# Nanobody substitutions against an AMP-binding protein, step by step

The target is an AMP-binding protein from Enterobacteriaceae, and the sequence here may be only one domain of it.

Target sequence: DAVERVARYLRQQGIGRGQVVGIIAEHSAQTVMVIYGILRCGAAFLPLNPALPTTRLYAMCRKAQVAHILYDPAMHELTQALALPASSLLQALATSALARE

Starting nanobody, numbered like the target in plain order along its chain: QVQLVESGGGLVQPGGSLRLSCAASGSLSSLDTVGWYRQAPGEQRESVASMFSGGQIPYADSVKGRFTISRDNAKNTVALQMNSLKPEDTAVYYCHAIDYSPDDLRYYWGQGTQVTVSS

Modelled complex:
Amino acid sequence: DAVERVARYLRQQGIGRGQVVGIIAEHSAQTVMVIYGILRCGAAFLPLNPALPTTRLYAMCRKAQVAHILYDPAMHELTQALALPASSLLQALATSALARE
Amino acid sequence: QVQLVESGGGLVQPGGSLRLSCAASGSLSSLDTVGWYRQAPGEQRESVASMFSGGQIPYADSVKGRFTISRDNAKNTVALQMNSLKPEDTAVYYCHAIDYSPDDLRYYWGQGTQVTVSS
């Protein structure tokens, strides 16, 4: 299911226990499943509200030592400003369906 | 204020290696983040590797185990060692730096250097 797909994706990225994944996404059932996927792979999550100033989002990521960001595609430019590896939520949710990559 | 100049790009066969270097006109040791982005044709820029002042060095998943970022504060340079190169690594690689304060973020970018991985 969606939770396991996200967890598998993150493990493939080398993400697990002791690491933090940032989320820049709208509130939705899809986002909740992504959060559970982060927890399933042993990582913690950090919600990053895109309405906050970029300086604050950057500071939050630095303080929490965020290792990876999962984001709604509409937030790509904001996400890139944070200088961290990132993938869209859709890519993480689609990982098992795209195993040929 | 800070100018960044990349070098070391070029054409290489799959499986090969390249070392990119980035020289700065201002002190890199005073900046919060130094690192590398890349942009493949038709795509937006993506972070490849960043070296944060707190010691964290996140890498993009597609380059983990193959690329290594390093900094030489005495020479005021940052480098990206790229091993086991694949055609999908073909992109313009940009050195970048971030000057962070609680009130402001300033981004510095180099002009980019082309890396082409092709048979």

Every structure here, and every gain, loss or absence of change in binding, is a computed estimate, not a laboratory measurement.

## S53Q/Y59M/L105Y

We begin with the starting nanobody as the running best. Two of these substitutions are in CDR2: S53 hydrogen-bonds to the target's R62, and Y59 only grazes the target's P85. The third is in CDR3, where L105 nestles against T54, T55 and Y58 on a target helix.

Predicted binding is sharply reduced, and the running best stays as it is. The model finds no reliable placement for the variant, so there are no new contacts to read. A likely factor is size, since glutamine and tyrosine are both bulkier than the residues they replace, but the three changes are not separated.

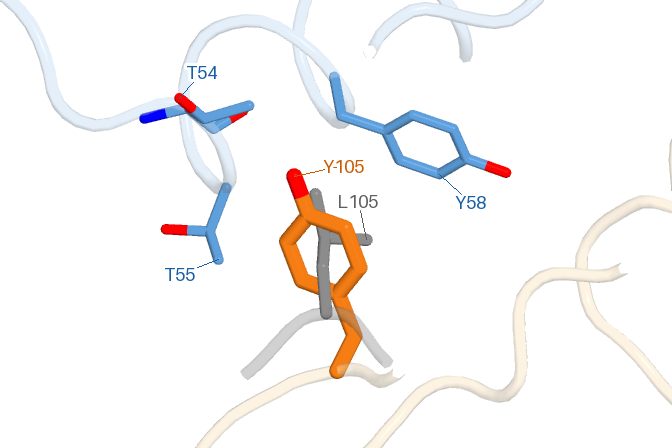
Close-up of L105Y, laid onto the earlier design's pose, with the old side chain in gray, the new one in orange and target residues T54, T55 and Y58 in blue. These views use one predicted model apiece and draw its polar contacts as dashes; some don't hold up in repeat predictions, and the text doesn't count them.

## F52I/I98T/L105F

Next, three hydrophobic residues change on the same starting nanobody. F52 in CDR2 lies against the target's R62, A83 and L84. I98 in CDR3 meets Y58, and L105 again covers T54, T55 and Y58.

Predicted binding is reduced, though less severely than in the step before. The running best holds. Again the model offers no trustworthy pose. Isoleucine lacks the aromatic ring of F52 and threonine is more polar than I98, so weaker hydrophobic packing is a reasonable inference, with the blame shared.

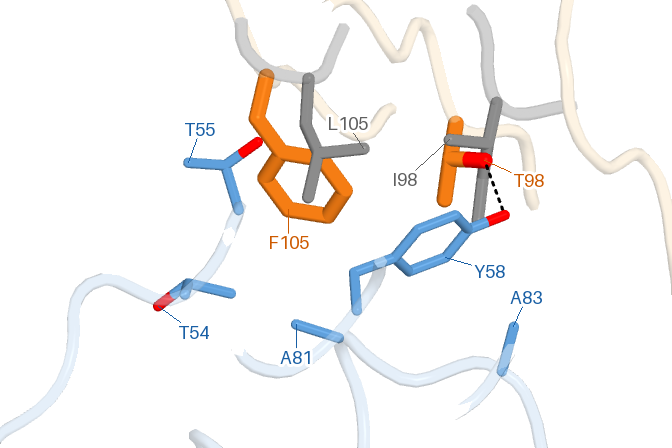
Close-up of L105F and I98T, with target residues T54, T55, Y58, A81 and A83.

## P58G/Y59R/Y107D

Now the edge of CDR2 and the end of CDR3 change together. P58 rests on the target's P85, which Y59 just brushes. Y107 lies against A81, and its side chain hydrogen-bonds to that residue's backbone.

Predicted binding falls sharply, so nothing is carried forward. No dependable arrangement emerges from the model. Aspartate is small and charged where tyrosine offered a broad aromatic surface, which may be part of the problem, but glycine and arginine arrive at the same time.

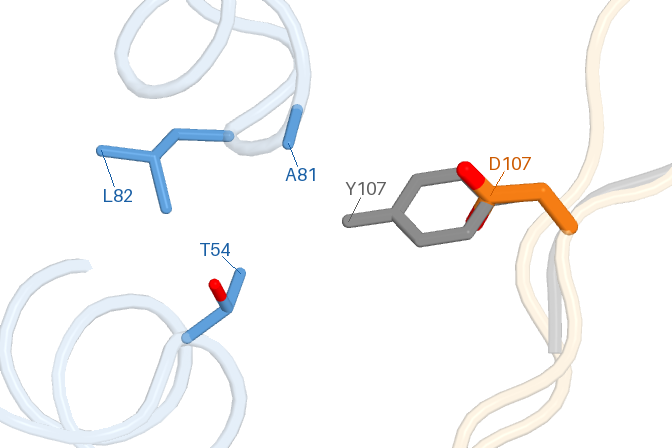
Close-up of Y107D, laid onto the earlier design's pose, with target residues T54, A81 and L82.

## L105P

This step is a single substitution, so whatever happens belongs to it. L105 in CDR3 packs against the target's T54, T55 and Y58, and proline takes its place.

Predicted binding is sharply reduced, and L105 stays in the running best. The model cannot place the variant with confidence. Proline is more rigid than leucine and has a smaller hydrophobic side chain, so it probably cannot fill the same space.

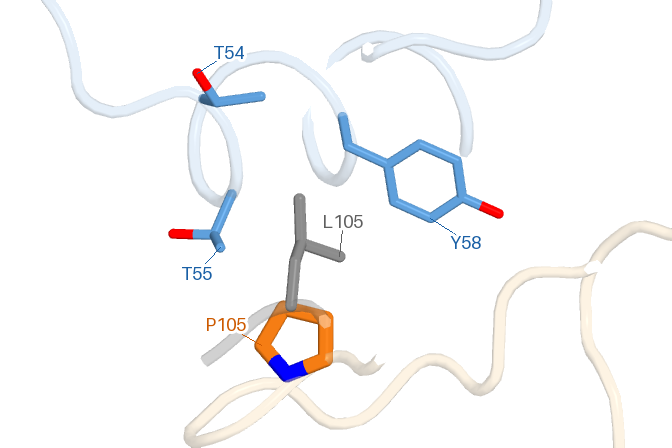
Close-up of L105P, with target residues T54, T55 and Y58.

## D32L

Another single change, this time in CDR1. D32 forms a salt bridge with the target's R62, and it both hydrogen-bonds to Y58 and packs against it. Leucine replaces it.

The result is a large drop in predicted binding, and D32 remains. No clear pose survives from which to list contacts. The inference is straightforward: leucine has no charge to pair with R62 and cannot hydrogen-bond to Y58 through its side chain.

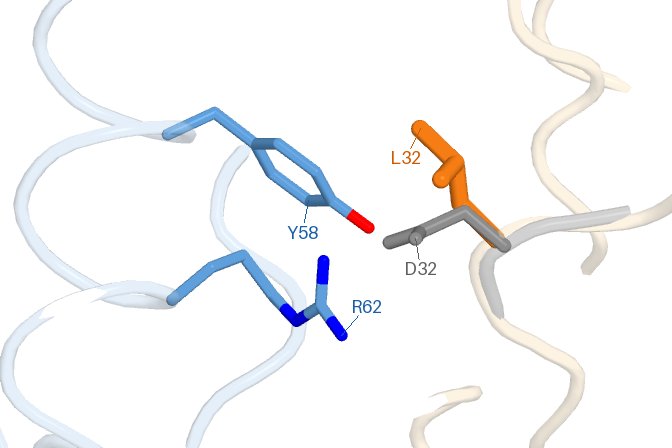
Close-up of D32L, laid onto the earlier design's pose, with target residues Y58 and R62.

## S50P/F52V/Y59P

Here CDR2 changes in three places. The side chain of S50 hydrogen-bonds to the backbone of the target's A83. F52 covers R62, A83 and L84, while Y59 has only marginal contact with P85.

Predicted binding is again far lower, and the running best is unchanged. The model settles on no convincing placement. Proline cannot replace the serine's side-chain hydrogen bond, and valine is smaller than phenylalanine, so lost contact around A83 is plausible. Which substitution matters most is unknown.

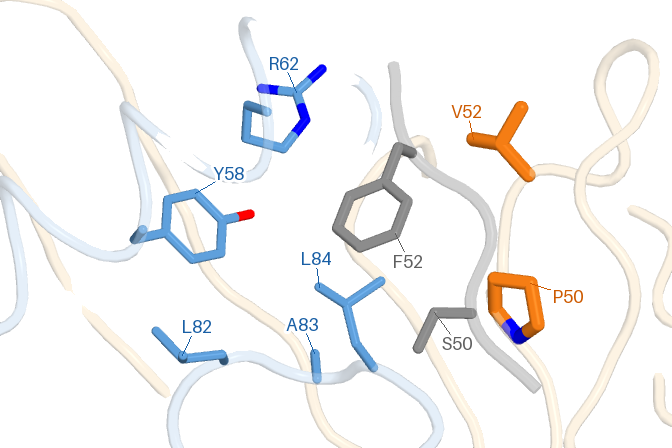
Close-up of F52V and S50P, laid onto the earlier design's pose, with target residues Y58, R62, L82, A83 and L84.

## D32F/Y59L/L105V

This step touches all three CDRs. D32 brings its salt bridge to R62 and its hydrogen bond to Y58, Y59 sits at the margin near P85, and L105 packs on T54, T55 and Y58.

Predicted binding is strongly reduced, and all three original residues stay. The new interface cannot be read with any confidence. Phenylalanine, like leucine in the single D32 substitution, carries no charge for R62, which may explain much of the loss. Shortening L105 to valine could add to it.

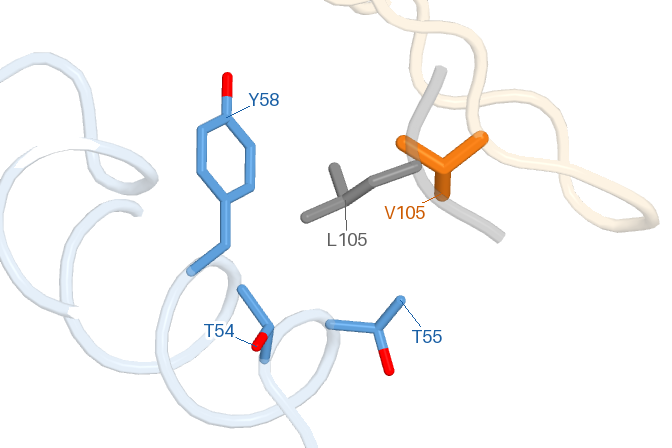
Close-up of L105V, laid onto the earlier design's pose, with target residues T54, T55 and Y58.

## G54E/P58V/I98Y

Two CDR2 substitutions join one in CDR3. G54 comes only loosely near the target's R62, P58 rests on P85, and I98 packs against Y58.

Predicted binding drops sharply, so the starting nanobody is still the running best. With no reliable pose, the contacts do not explain why. A negative glutamate near the positive R62 should be acceptable on charge alone, so added bulk at 54 and 98 is the more likely difficulty.

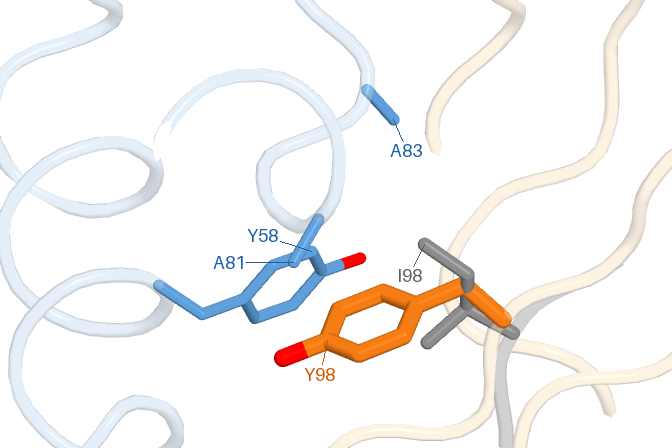
Close-up of I98Y, laid onto the earlier design's pose, with target residues Y58, A81 and A83.

## Q56R/P58V/Y100H

P58V appears again, in new company. In CDR2, the side chain of Q56 hydrogen-bonds to the backbone of the target's Q65 and packs on that residue, while P58 touches P85. In CDR3, Y100 lies against Y58 and A59.

Predicted binding is improved, and all three substitutions enter the running best. R56 keeps its contacts with Q65 and adds a hydrogen bond to the backbone of V66. V58 still packs on P85, and H100 still meets Y58 but no longer A59. Elsewhere, the backbone of S53 gains a hydrogen bond to R62, while F52 loses its contact with A83. Arginine's longer side chain, with more hydrogen-bonding groups, probably helps, but the step does not isolate it.

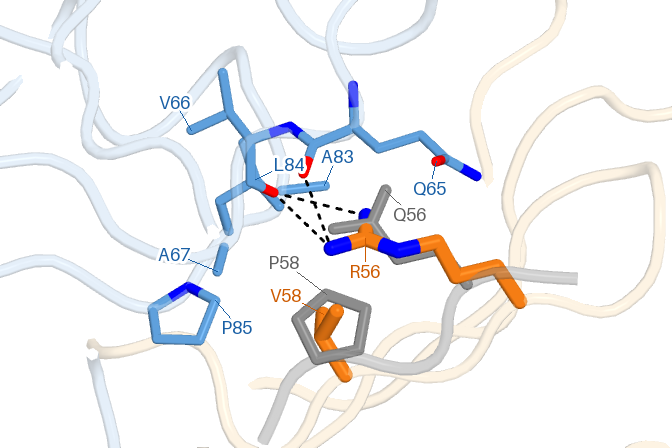
Close-up of Q56R and P58V, with target residues Q65, V66, A67, A83, L84 and P85.

## T33A

From this new running best, one residue changes. T33 in CDR1 has a side-chain hydrogen bond to the target's Y58, and alanine cannot make it.

Predicted binding is greatly improved, and A33 joins the running best. A33 itself has only slight contact with Y58. The gains lie elsewhere: Y37 now hydrogen-bonds to the backbone of T79 instead of Q80 and packs on A83, and Q44 hydrogen-bonds to Y71. There are losses too, as the backbone of R45 gives up a hydrogen bond to Q80 and Y107 gives up one to the backbone of A81. Perhaps the smaller side chain lets the binder settle into a better overall fit.

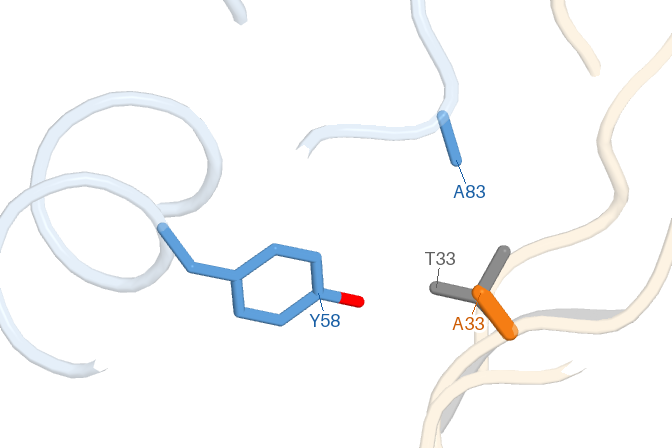
Close-up of T33A, with target residues Y58 and A83.

## A33V/D104P/Y107F

The newly placed A33, barely in contact with Y58, becomes valine. In CDR3, D104 holds the target's T55 through a backbone hydrogen bond, and Y107 packs on A81.

Predicted binding is sharply reduced, and none of the three is kept. The model gives no firm placement. Proline restricts the backbone at 104, exactly where the contact is made by the backbone, so that is a reasonable suspect, though not an isolated one.

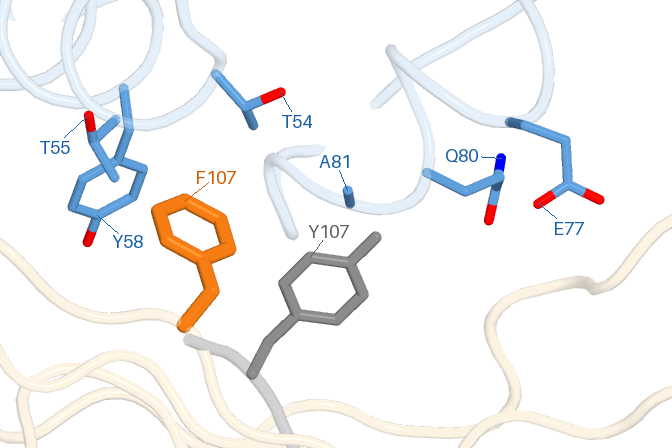
Close-up of Y107F, with target residues T54, T55, Y58, E77, Q80 and A81.

## D104W

Now position 104 changes alone. The contact at stake is the same hydrogen bond from D104's backbone to T55, and the new side chain is tryptophan.

Predicted binding falls a long way, and D104 stays. No confident arrangement is available. Since the recorded contact does not use the aspartate side chain, the likelier trouble is the bulk of tryptophan, which may not fit this close to the target.

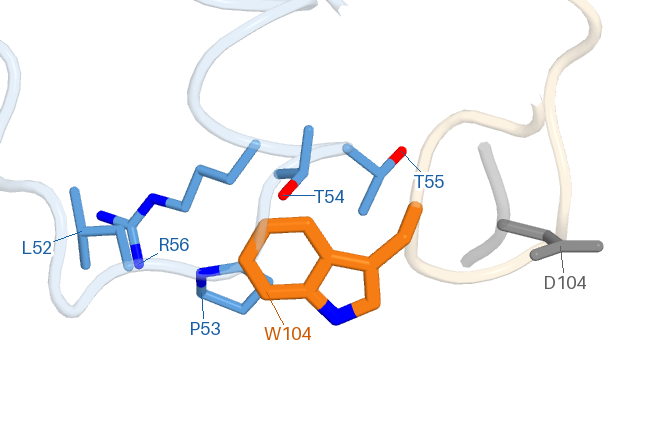
Close-up of D104W, laid onto the earlier design's pose, with target residues L52, P53, T54, T55 and R56.

## S101T

This is a small change in CDR3. The backbone of S101 hydrogen-bonds to the target's T55, and threonine adds just one methyl group.

Even so, predicted binding is sharply reduced, and S101 is retained. T101 makes no lasting contact with the target. H100 loses its hydrogen bond to the backbone of T55, and H96 loses its bond to the backbone of Q80. Y37 moves its hydrogen bond from the backbone of T79 back to that of Q80, and the backbone of R45 regains its bond to Q80. The extra methyl may crowd a tight spot.

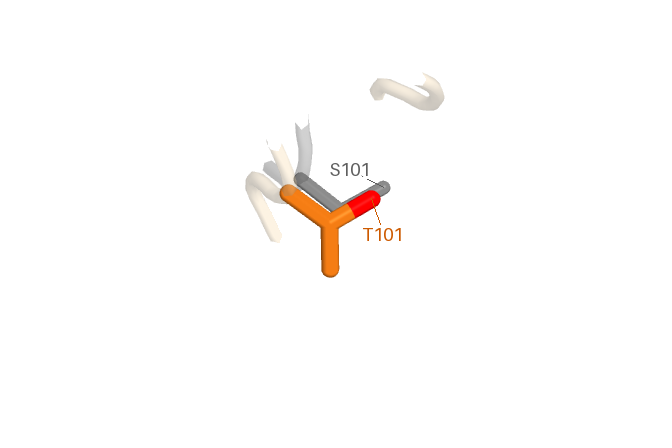
Close-up of S101T, with no target residue close enough to be drawn.

## F52V

F52 now changes by itself. In the running best it packs on the target's Y58, R62, A83 and L84, and valine replaces it.

Predicted binding is far lower, so F52 remains. The variant has no pose worth interpreting. Valine is smaller and has no aromatic ring, so it probably leaves part of this surface uncovered.

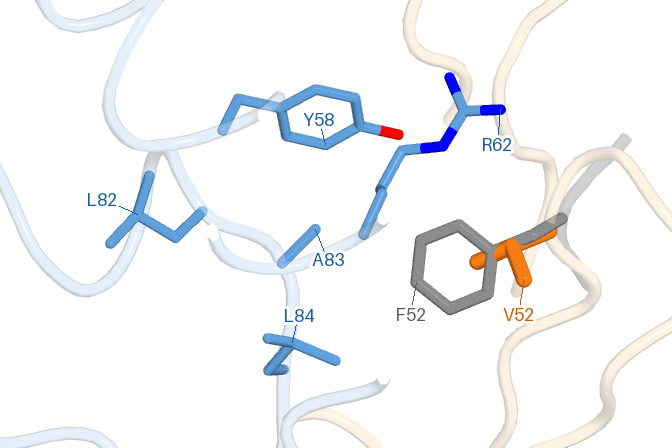
Close-up of F52V, with target residues Y58, R62, L82, A83 and L84.

## V58P/H100Y/S101T

This step returns two positions to their starting residues and repeats S101T. V58 packs on the target's L84 and P85. H100 hydrogen-bonds to T55, including its backbone, and packs on T55, Y58 and A59. S101 reaches T55 through its backbone.

Predicted binding is sharply reduced, and the running best keeps V58, H100 and S101. P58 touches only P85. Y100 packs on Y58, A59 and R62 but has no hydrogen bond to T55, and T101 again lacks a steady contact. Y37 switches from T79 to Q80, Q44 trades Y71 for H76, S47 loses its packing on L84, and K64 gains a hydrogen bond to the backbone of Q13. S101T alone already causes a large drop, so it may account for much of this one.

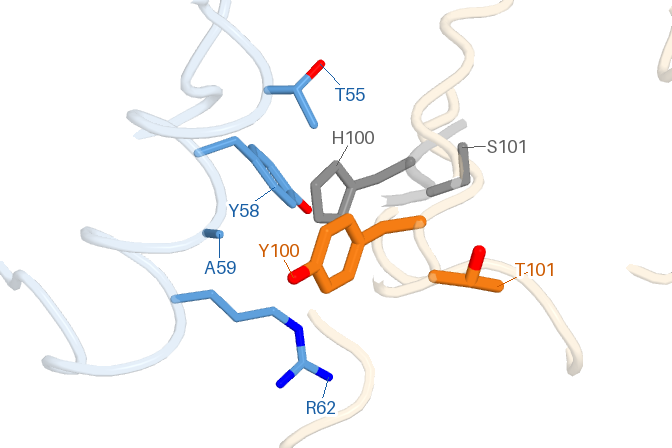
Close-up of H100Y and S101T, with target residues T55, Y58, A59 and R62.

## L105F

Phenylalanine returns at position 105, this time alone. L105 still packs on T54, T55 and Y58.

Predicted binding is strongly reduced, and leucine stays. The model yields no reliable pose. Phenylalanine is also hydrophobic, so the likely issue is its larger, flat ring in a space that suits leucine.

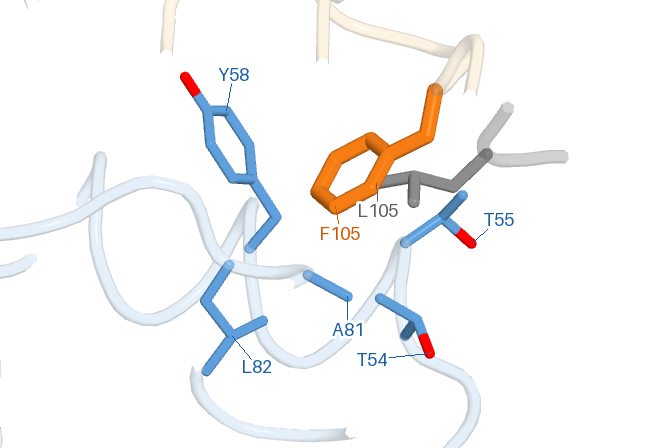
Close-up of L105F, with target residues T54, T55, Y58, A81 and L82.

## F52W

At position 52, one aromatic residue replaces another. F52 covers Y58, R62, A83 and L84, and tryptophan is the larger of the two.

Predicted binding is sharply reduced, and F52 is kept. Once more, no placement can be trusted. Aromatic character alone is evidently not enough in the model, and tryptophan may simply be too big.

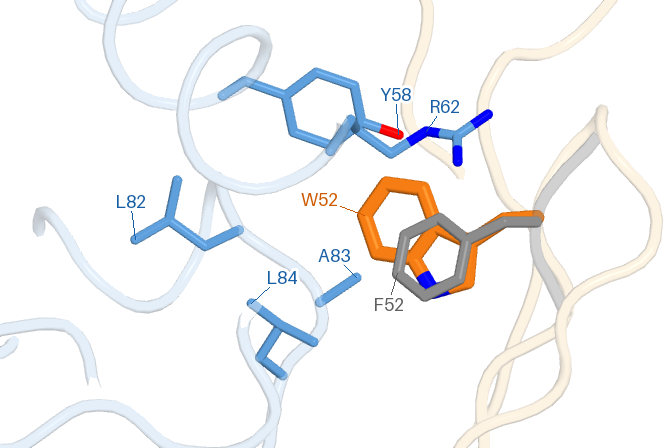
Close-up of F52W, laid onto the earlier design's pose, with target residues Y58, R62, L82, A83 and L84.

## S50N/Y59I/Y107F

S50 packs on the target's A83 and hydrogen-bonds to its backbone. Y59 is still peripheral, near P85, and Y107 packs on A81.

Predicted binding is far lower, and none of the changes is adopted. N50 still packs on A83 but loses the hydrogen bond, and I59 has no steady contact. F107 actually spreads over T54, T55, Y58 and A81. Meanwhile, H96 and H100 lose their hydrogen bonds to the backbones of Q80 and T55, and Y37 again swaps T79 for Q80. The added hydrophobic contact apparently does not repay the lost polar ones.

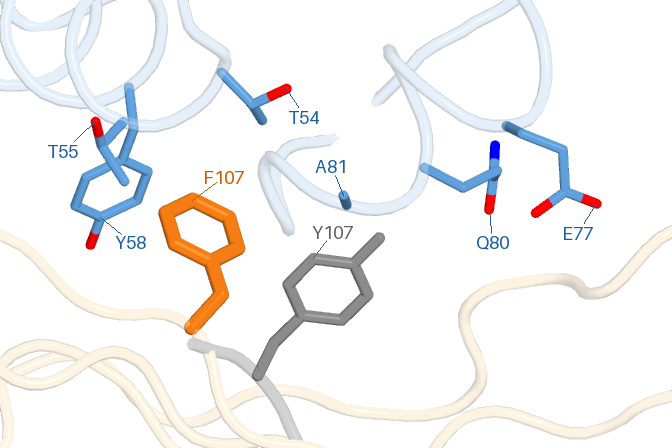
Close-up of Y107F, with target residues T54, T55, Y58, E77, Q80 and A81.

## The overall best design

The overall best is the running best reached at T33A: the starting nanobody with T33A/Q56R/P58V/Y100H. Its predicted binding is far better than the start's, though the model is only moderately confident in the interface.

Final nanobody: QVQLVESGGGLVQPGGSLRLSCAASGSLSSLDAVGWYRQAPGEQRESVASMFSGGRIVYADSVKGRFTISRDNAKNTVALQMNSLKPEDTAVYYCHAIDHSPDDLRYYWGQGTQVTVSS

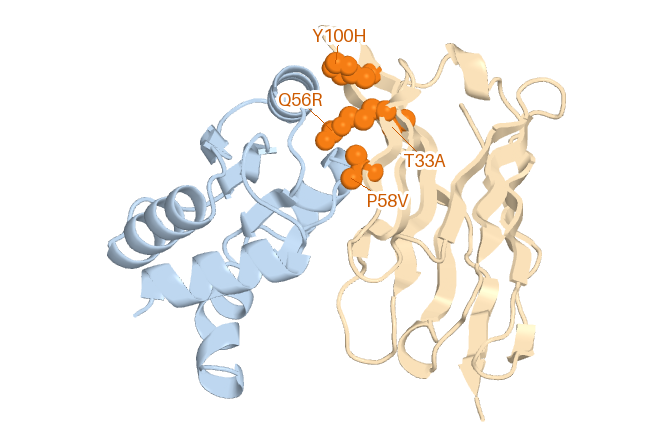
The whole final complex, with the target in pale blue, the binder in pale orange and the side chains that differ from the start as orange spheres.

## What this target wants from a binder

The predictions favor a negative charge at binder position 32, facing the target's R62 and Y58. Leucine alone fails there, and phenylalanine fails in a combination. At 52 they favor phenylalanine: valine and tryptophan each fail alone, and isoleucine fails in company. At 105 they favor leucine, because proline and phenylalanine fail alone, while tyrosine and valine appear only in losing combinations.

Near T55, the predictions favor leaving S101 and D104 as they are. Both make contact through their backbones, and even one added methyl at 101 is costly. H100 belongs to the improved design and hydrogen-bonds to T55, but its own share of the gain is unproven.

Position 33 favors a small residue. Alanine gives a large predicted gain even though it gives up a hydrogen bond, which is a reminder to judge the whole interface and not one contact. Valine there is tested only alongside other changes.

At the rim, arginine at 56 suits the exposed backbone of Q65 and V66, and valine at 58 packs on L84 and P85, but their separate effects are unknown; P58V also appears in a losing combination. Serine at 50 and tyrosine at 107 look worth keeping, and so does isoleucine at 98, though their replacements are never tested alone. Position 59 is less clear still, since every change there comes with others and the original tyrosine has little contact.

In short, the predictions favor a charged partner for R62, closely fitted hydrophobic side chains over the Y58 helix and the A83–L84 loop, and an undisturbed CDR3 backbone beside T55. They disfavor extra bulk in these tight places, and loss of the charge at 32.